# Minibinder variants against Schizosaccharomyces pombe transport protein particle 20 kDa subunit

Target sequence: MTAYAAIIGTKDNPVYELEMGPINEKLDRSLNSHLNQFIVHSSLDIVDQLQWTSNAFYMKTIDQFHEMYISAYVTPSNMRFMLLHQNQSADNIKLFFQELHELYIKTLMSPFYQPNQPIRSQAFDLKVRSIARRYL

Starting binder: GAAAERARQRRLRRAYIDIGFEIMRSTRRATLQRLGREQEAVAAQMSDEELHQDLIAHGRNHLARKLRQAN

Structure prediction before any mutation:
């Protein structure tokens, strides 16, 4: 299974990133990460433009790259959840985003977390990986 | 040799992506046009493998969207 997920802050800053498997098995890990970041972050303009023309917060497919697809979910506070995936079902991706959103809200409730800052918690990372394995 | 060509292609791929990040951060038409030309010069040296074709197509679409928004 190959997927890349990101939580992108309101200033287009990365807050959290997760890579599961390579986009291309022949690339080294550093180059795969660089490619993931470019593909996902360069697609933010599509998400932002679609927000002006739609009331939907979940966007199953905003773009395609190689054999992968990009899905997005925008929170009420304009955090962008991005997922690069192998054309997983719309229902599963929506559930993934909903559980990720719940986990993100729990992080916001912590008095030690400053909004829009990187999430560096290992516990958070393990939970996101578990949610990804369940639905993706 | 083959190893040297693989290393060259890795550097070209990285350069293409790096220019892509510069395009992402730019809003002025003149800057975007210059970066687009630089990106195409890199693309001209990249091999025809499917990953490169997909990356170049993605980058061209990205630049086109940026140019439509530029002042």
């Amino acid at each position: 299974m190959t997927a890349y997920a990101a939580i992108i802050g309101t200033k287009d800053n990365p807050v959290y990133e997760l890579e599961m498997g390579p986009i291309n098995e022949k690339l080294d890990r550093s180059l795969n990460s660089h490619l993931n970041q470019f593909i996902v972050h360069s697609s933010l303009d599509i998400v932002d433009q679609l927000q002006w023309t739609s009331n939907a917060f979940y966007m199953k497919t905003i773009d395609q790259f190689h054999e992968m697809y990009i899905s997005a979910y925008v929170t009420p506070s304009n955090m962008r959840f991005m997922l690069l995936h192998q054309n997983q079902s719309a229902d599963n991706i929506k559930l993934f985003f909903q559980e990720l959103h719940e986990l993100y809200i729990k992080t916001l409730m912590s008095p030690f977390y400053q909004p829009n800052q990187p999430i560096r918690s290992q516990a958070f990372d393990l939970k996101v990986r578990s949610i990804a394995r369940r639905y993706l | 040799g083959a190893a040297a060509e693989r290393a060259r292609q890795r550097r070209l791929r990285r350069a293409y992506i790096d220019i892509g990040f510069e395009i992402m951060r730019s809003t002025r038409r003149a800057t975007l046009q210059r970066l687009g030309r630089e990106q195409e010069a890199v693309a001209a040296q990249m091999s025809d493998e499917e990953l490169h074709q997909d990356l170049i197509a993605h980058g061209r679409n990205h630049l086109a969207r940026k140019l439509r928004q530029a002042n």

Every structure and binding effect described here is a computational prediction, not a measurement.

## Asp18Gln

Asp18Gln, in the binder's first helix, is predicted to improve binding over the starting design. Asp18 hydrogen-bonds to target His34, whereas the longer, neutral glutamine rests against that residue, and binder Arg14 stops leaning on it. These small shifts don't clearly explain the gain. This mutant becomes the reference, the best design so far, on which the next mutation is made and against which it is judged.

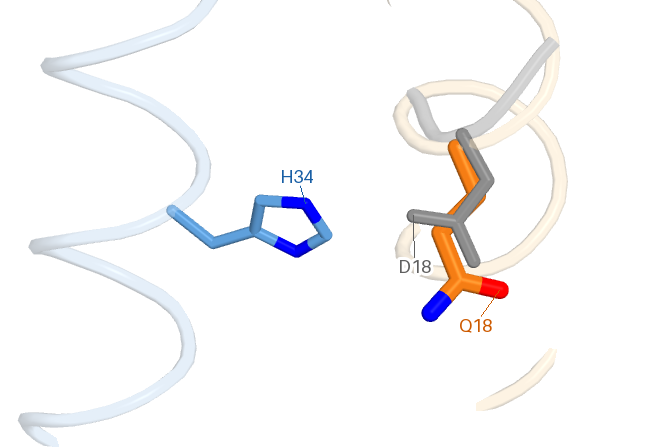
Asp18Gln beside target His34, with the old side chain in gray, the new one in orange and the target in blue. In every panel, a dashed line is a polar contact in that particular model; the text follows the consensus of the predictions, so the two can differ.

## Ile17Val

With Ile17Val, also in helix 1, the modelled interface deteriorates. Isoleucine reaches target His34, Leu35 and Phe38, but valine, one carbon smaller, misses Leu35. Elsewhere, binder Gln18 gains a hydrogen bond to target His34, and binder Asp54 loses touch with target Phe65. The likely cost is poorer filling of a hydrophobic patch, and Ile17 stays.

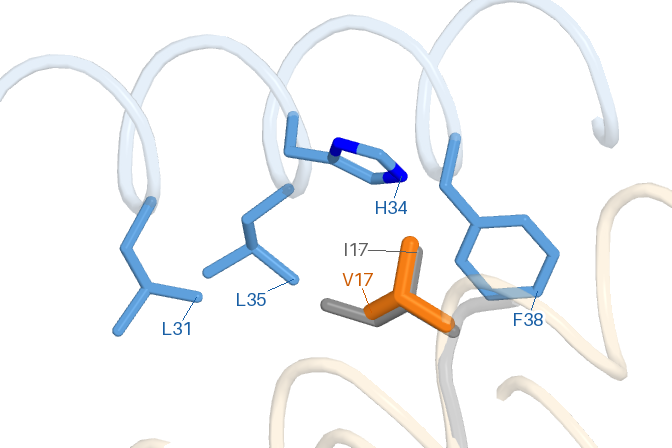
Ile17Val among target Leu31, His34, Leu35 and Phe38.

## Asp54Glu

The predicted effect of Asp54Glu, in helix 3, is negative. Aspartate lies against target Phe65 and His66 and hydrogen-bonds to the latter. Glutamate still touches His66, but bonds to its backbone and gives up Phe65, while binder Leu51 picks up target Asn24. Since the charge is the same, the extra methylene probably spoils the fit. The reference keeps Asp54.

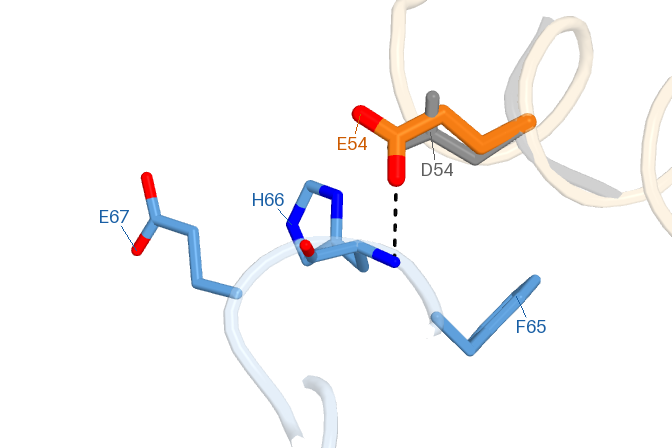
Asp54Glu with target Phe65, His66 and Glu67.

## Glu50Leu

Glu50Leu is predicted to destabilize the complex severely. In helix 3, Glu50 touches target His66 and sits near target Glu67, so leucine might seem to relieve a repulsion between like charges. However, the mutant cannot be placed reliably on the target, which leaves no trustworthy contacts to explain the drop. Glu50 is retained.

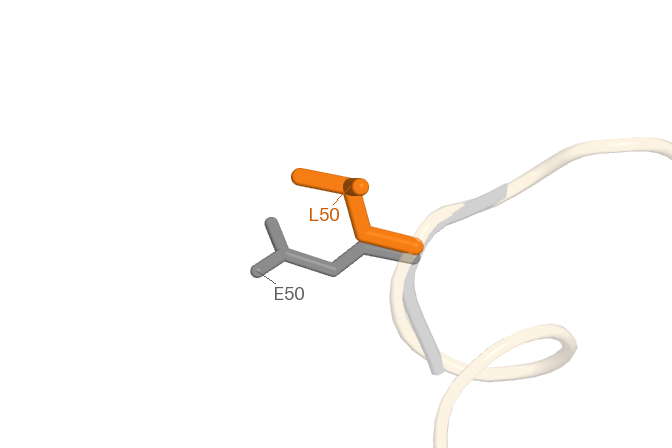
Glu50Leu with the old binder overlaid on the new pose and no target residue near enough to draw.

## Leu51Tyr

One position along, Leu51Tyr has a strongly negative predicted effect. Leucine contacts target Phe65 and His66, and tyrosine extends that reach to Asn24 and Leu35. Binder Arg14 also gains target Leu31, but binder Glu50 leaves target His66 and Glu67, and binder Asp54 loses target Phe65. The bulky ring may gain its contacts by displacing its helix 3 neighbours. Leu51 stays.

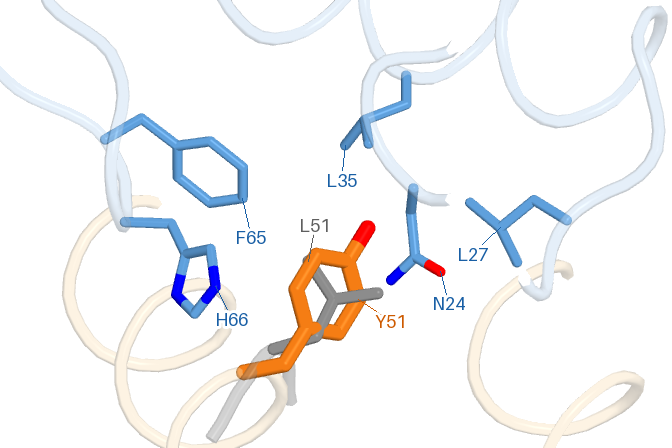
Leu51Tyr with target Asn24, Leu27, Leu35, Phe65 and His66.

## His58Lys

His58Lys leaves predicted binding about the same. This helix 3 histidine sits against target Phe38, Ile39 and Phe65 and hydrogen-bonds to Ser42. Lysine touches Ile39, Ser42 and Phe65, and its amine forms a salt bridge with target Asp63 and a hydrogen bond to the Gln64 backbone.

The pose also shifts. Binder Ile17, Phe21 and Met24 come off target Phe38 as binder Tyr16 moves onto it, and binder Arg14 reaches target Asp28 and Leu31. The gains and losses seem to cancel, and the reference keeps His58.

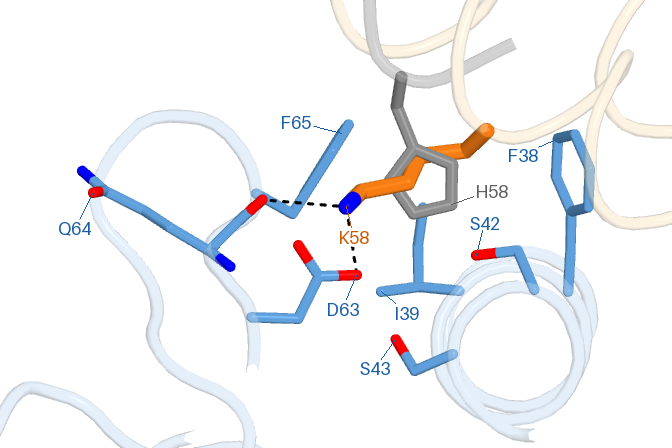
His58Lys with target Phe38, Ile39, Ser42, Ser43, Asp63, Gln64 and Phe65.

## Arg13Glu

Reversing a helix 1 charge with Arg13Glu has an essentially neutral predicted effect. Arg13 has no lasting partner, while glutamate touches target Leu31. Binder Arg10 and Leu51 gain target Leu27 and Asn24 respectively, and binder Arg14 forms a salt bridge with target Asp28, though binder Asp54 loses target Phe65. The added contacts bring no net benefit, and the mutation is not kept.

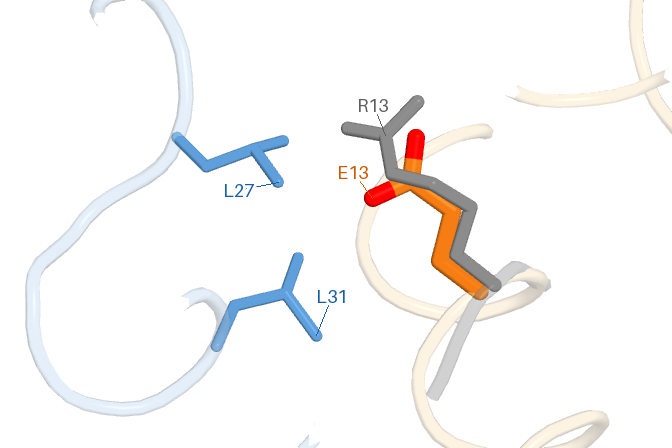
Arg13Glu near target Leu27 and Leu31.

## Arg10Asn, Gln18Asp and Met24Ile

When Arg10Asn, Gln18Asp and Met24Ile are combined in helix 1, the modelled interface improves greatly. Asn10 settles against target Leu31, where arginine had no steady contact. Asp18 restores the starting residue and its hydrogen bond to target His34. Ile24 meets the same target residues as methionine (Phe38, His41 and Ser42) with a stiffer, branched side chain.

Binder Arg13, Arg14 and Leu51 also gain target Leu27, Leu31 and Asn24 respectively, while binder Asp54 loses target Phe65. Helix 1 may be seated more snugly, but no single mutation can take the credit. All three enter the new reference.

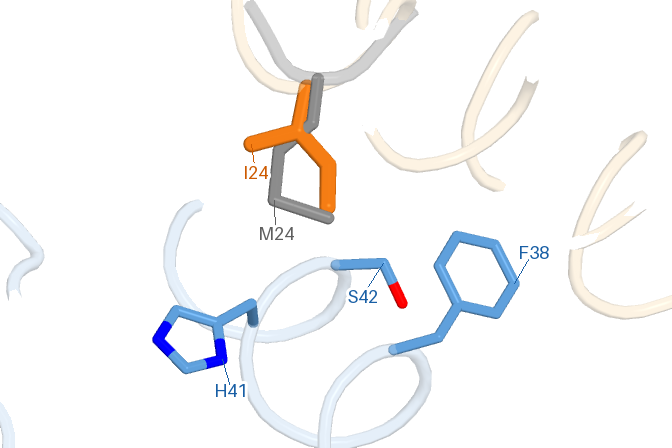
Met24Ile against target Phe38, His41 and Ser42.

## Arg13Val

Arg13Val is predicted to stabilize the complex slightly. In this reference, arginine touches target Leu27, whereas valine meets Leu31. Binder Arg6 also comes up against target Lys26, despite their like charges. A compact hydrophobic side chain plausibly suits Leu31 better than the glutamate tried earlier, although the backgrounds differ. Val13 is carried forward.

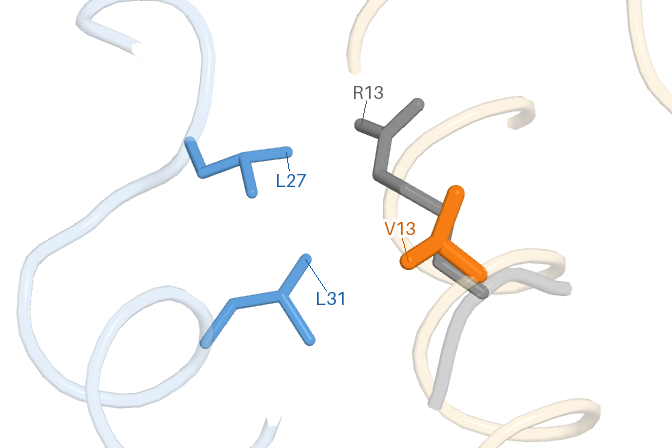
Arg13Val beside target Leu27 and Leu31.

## Phe21Met

Predicted binding hardly changes with Phe21Met. From helix 1, the ring covers target His34, Gln37 and Phe38, and methionine keeps Gln37 and Phe38. A flexible hydrophobic chain can apparently stand in for the aromatic one, but the reference keeps Phe21.

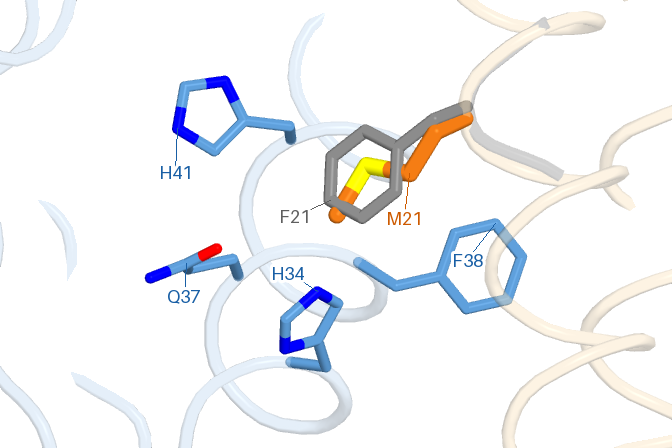
Phe21Met with target His34, Gln37, Phe38 and His41.

## Asp18Leu

Asp18Leu is predicted neither to improve nor to impair binding. Asp18 now only grazes target His34, and leucine finds no steady partner, while binder Arg14 gains a hydrogen bond to that histidine. Position 18 seems peripheral in this background, and it remains aspartate.

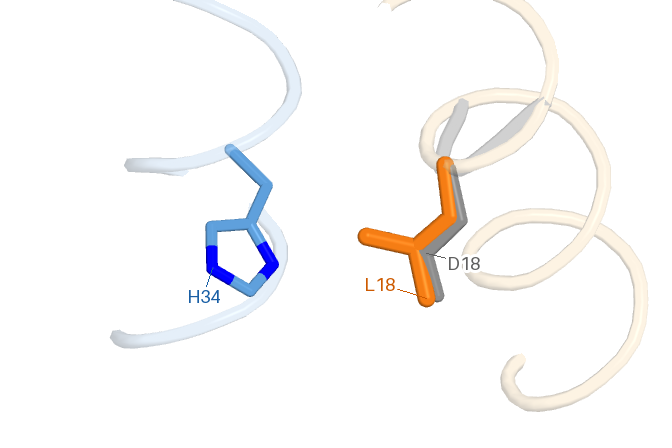
Asp18Leu near target His34.

## Arg6His

The modelled interface is about as good with Arg6His, near the start of helix 1. Histidine keeps the contact with target Lys26, removes the pairing of positive charges and hydrogen-bonds to the lysine's backbone. Binder Arg14 gains a hydrogen bond to target His34, but binder Glu50 loses target His66. Perhaps the repulsion costs little between such flexible side chains. Arg6 stays.

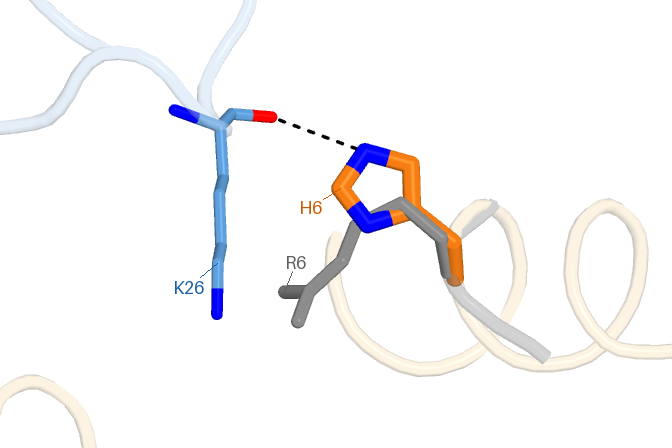
Arg6His next to target Lys26.

## Asn71Arg

Asn71Arg, in the loop that ends the binder, has no appreciable predicted effect. Neither side chain makes lasting contact with the target, which probably explains why. The reference is unchanged.

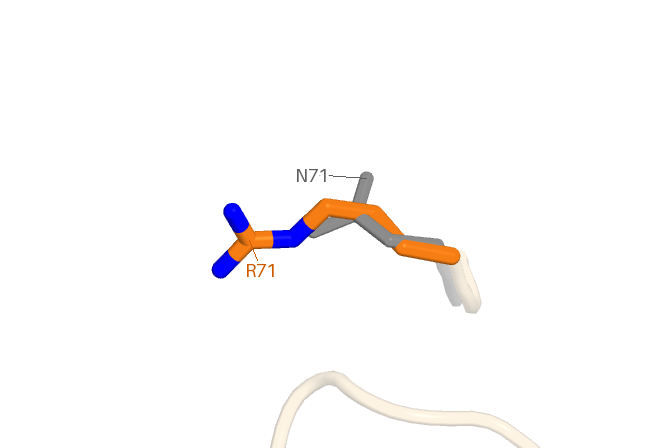
Asn71Arg, with no target residue close enough to show.

## Ala4Glu, Phe21Ile and Ile24Met

Together, Ala4Glu, Phe21Ile and Ile24Met in helix 1 are predicted to impair binding sharply. Position 4 has no steady target contact before or after. Ile21 only brushes target His34 and Phe38 and loses Gln37, while Met24 keeps target His41 and Ser42 but loses Phe38. Binder Arg65 trades its hydrogen bond to the target's Ser42 backbone for one to Gln49. Looser packing along helix 1 is a plausible cause, though the mutations cannot be separated. None is kept.

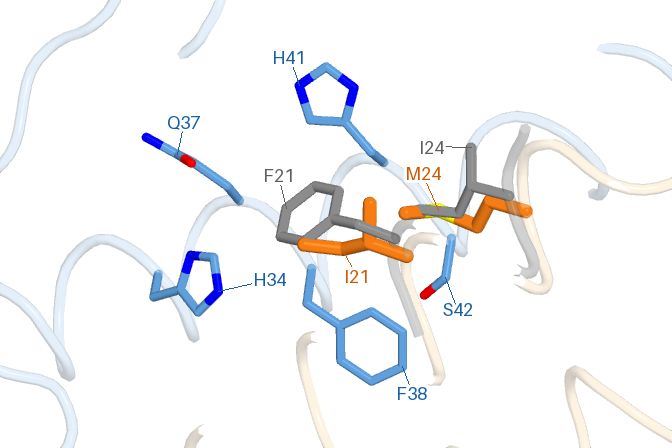
Phe21Ile and Ile24Met with target His34, Gln37, Phe38, His41 and Ser42.

## The final design and what the target favors

The best design carries Arg10Asn, Arg13Val and Met24Ile, and its predicted binding is far better than that of the starting binder, with a confidently modelled interface.

Final binder: GAAAERARQNRLVRAYIDIGFEIIRSTRRATLQRLGREQEAVAAQMSDEELHQDLIAHGRNHLARKLRQAN

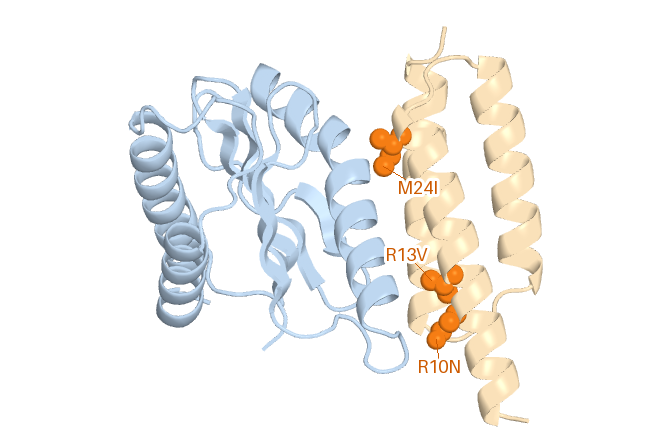
The final complex, with the target in pale blue, the binder in pale orange and side chains that differ from the start as orange spheres.

On binder helix 1, the predictions favor a hydrophobic stripe of Val13, Ile17, Phe21 and Ile24 along the target helix from Leu31 to Ser42, with methionine tolerated at 21. Polar residues flank one end: binder Asn10 hydrogen-bonds to the target's Lys26 backbone, and binder Arg14 to target Ser30. The support for Asn10 and Ile24 comes only from combined mutations.

On helix 3, they favor keeping acidic Glu50, aliphatic Leu51 and short, acidic Asp54 around target Phe65 and His66. Binder His58 spans target Phe38, Ile39, Ser42 and Phe65, though lysine does about as well in a shifted pose. Binder Leu55, His62 and Arg65 also contact the target, the last through a salt bridge to Asp45, but none is varied here.

Binder positions 6, 18 and 71 look permissive in the final background. The predictions argue against shortening Ile17, lengthening Asp54, placing leucine at 50 or tyrosine at 51, and combining Ala4Glu, Phe21Ile and Ile24Met.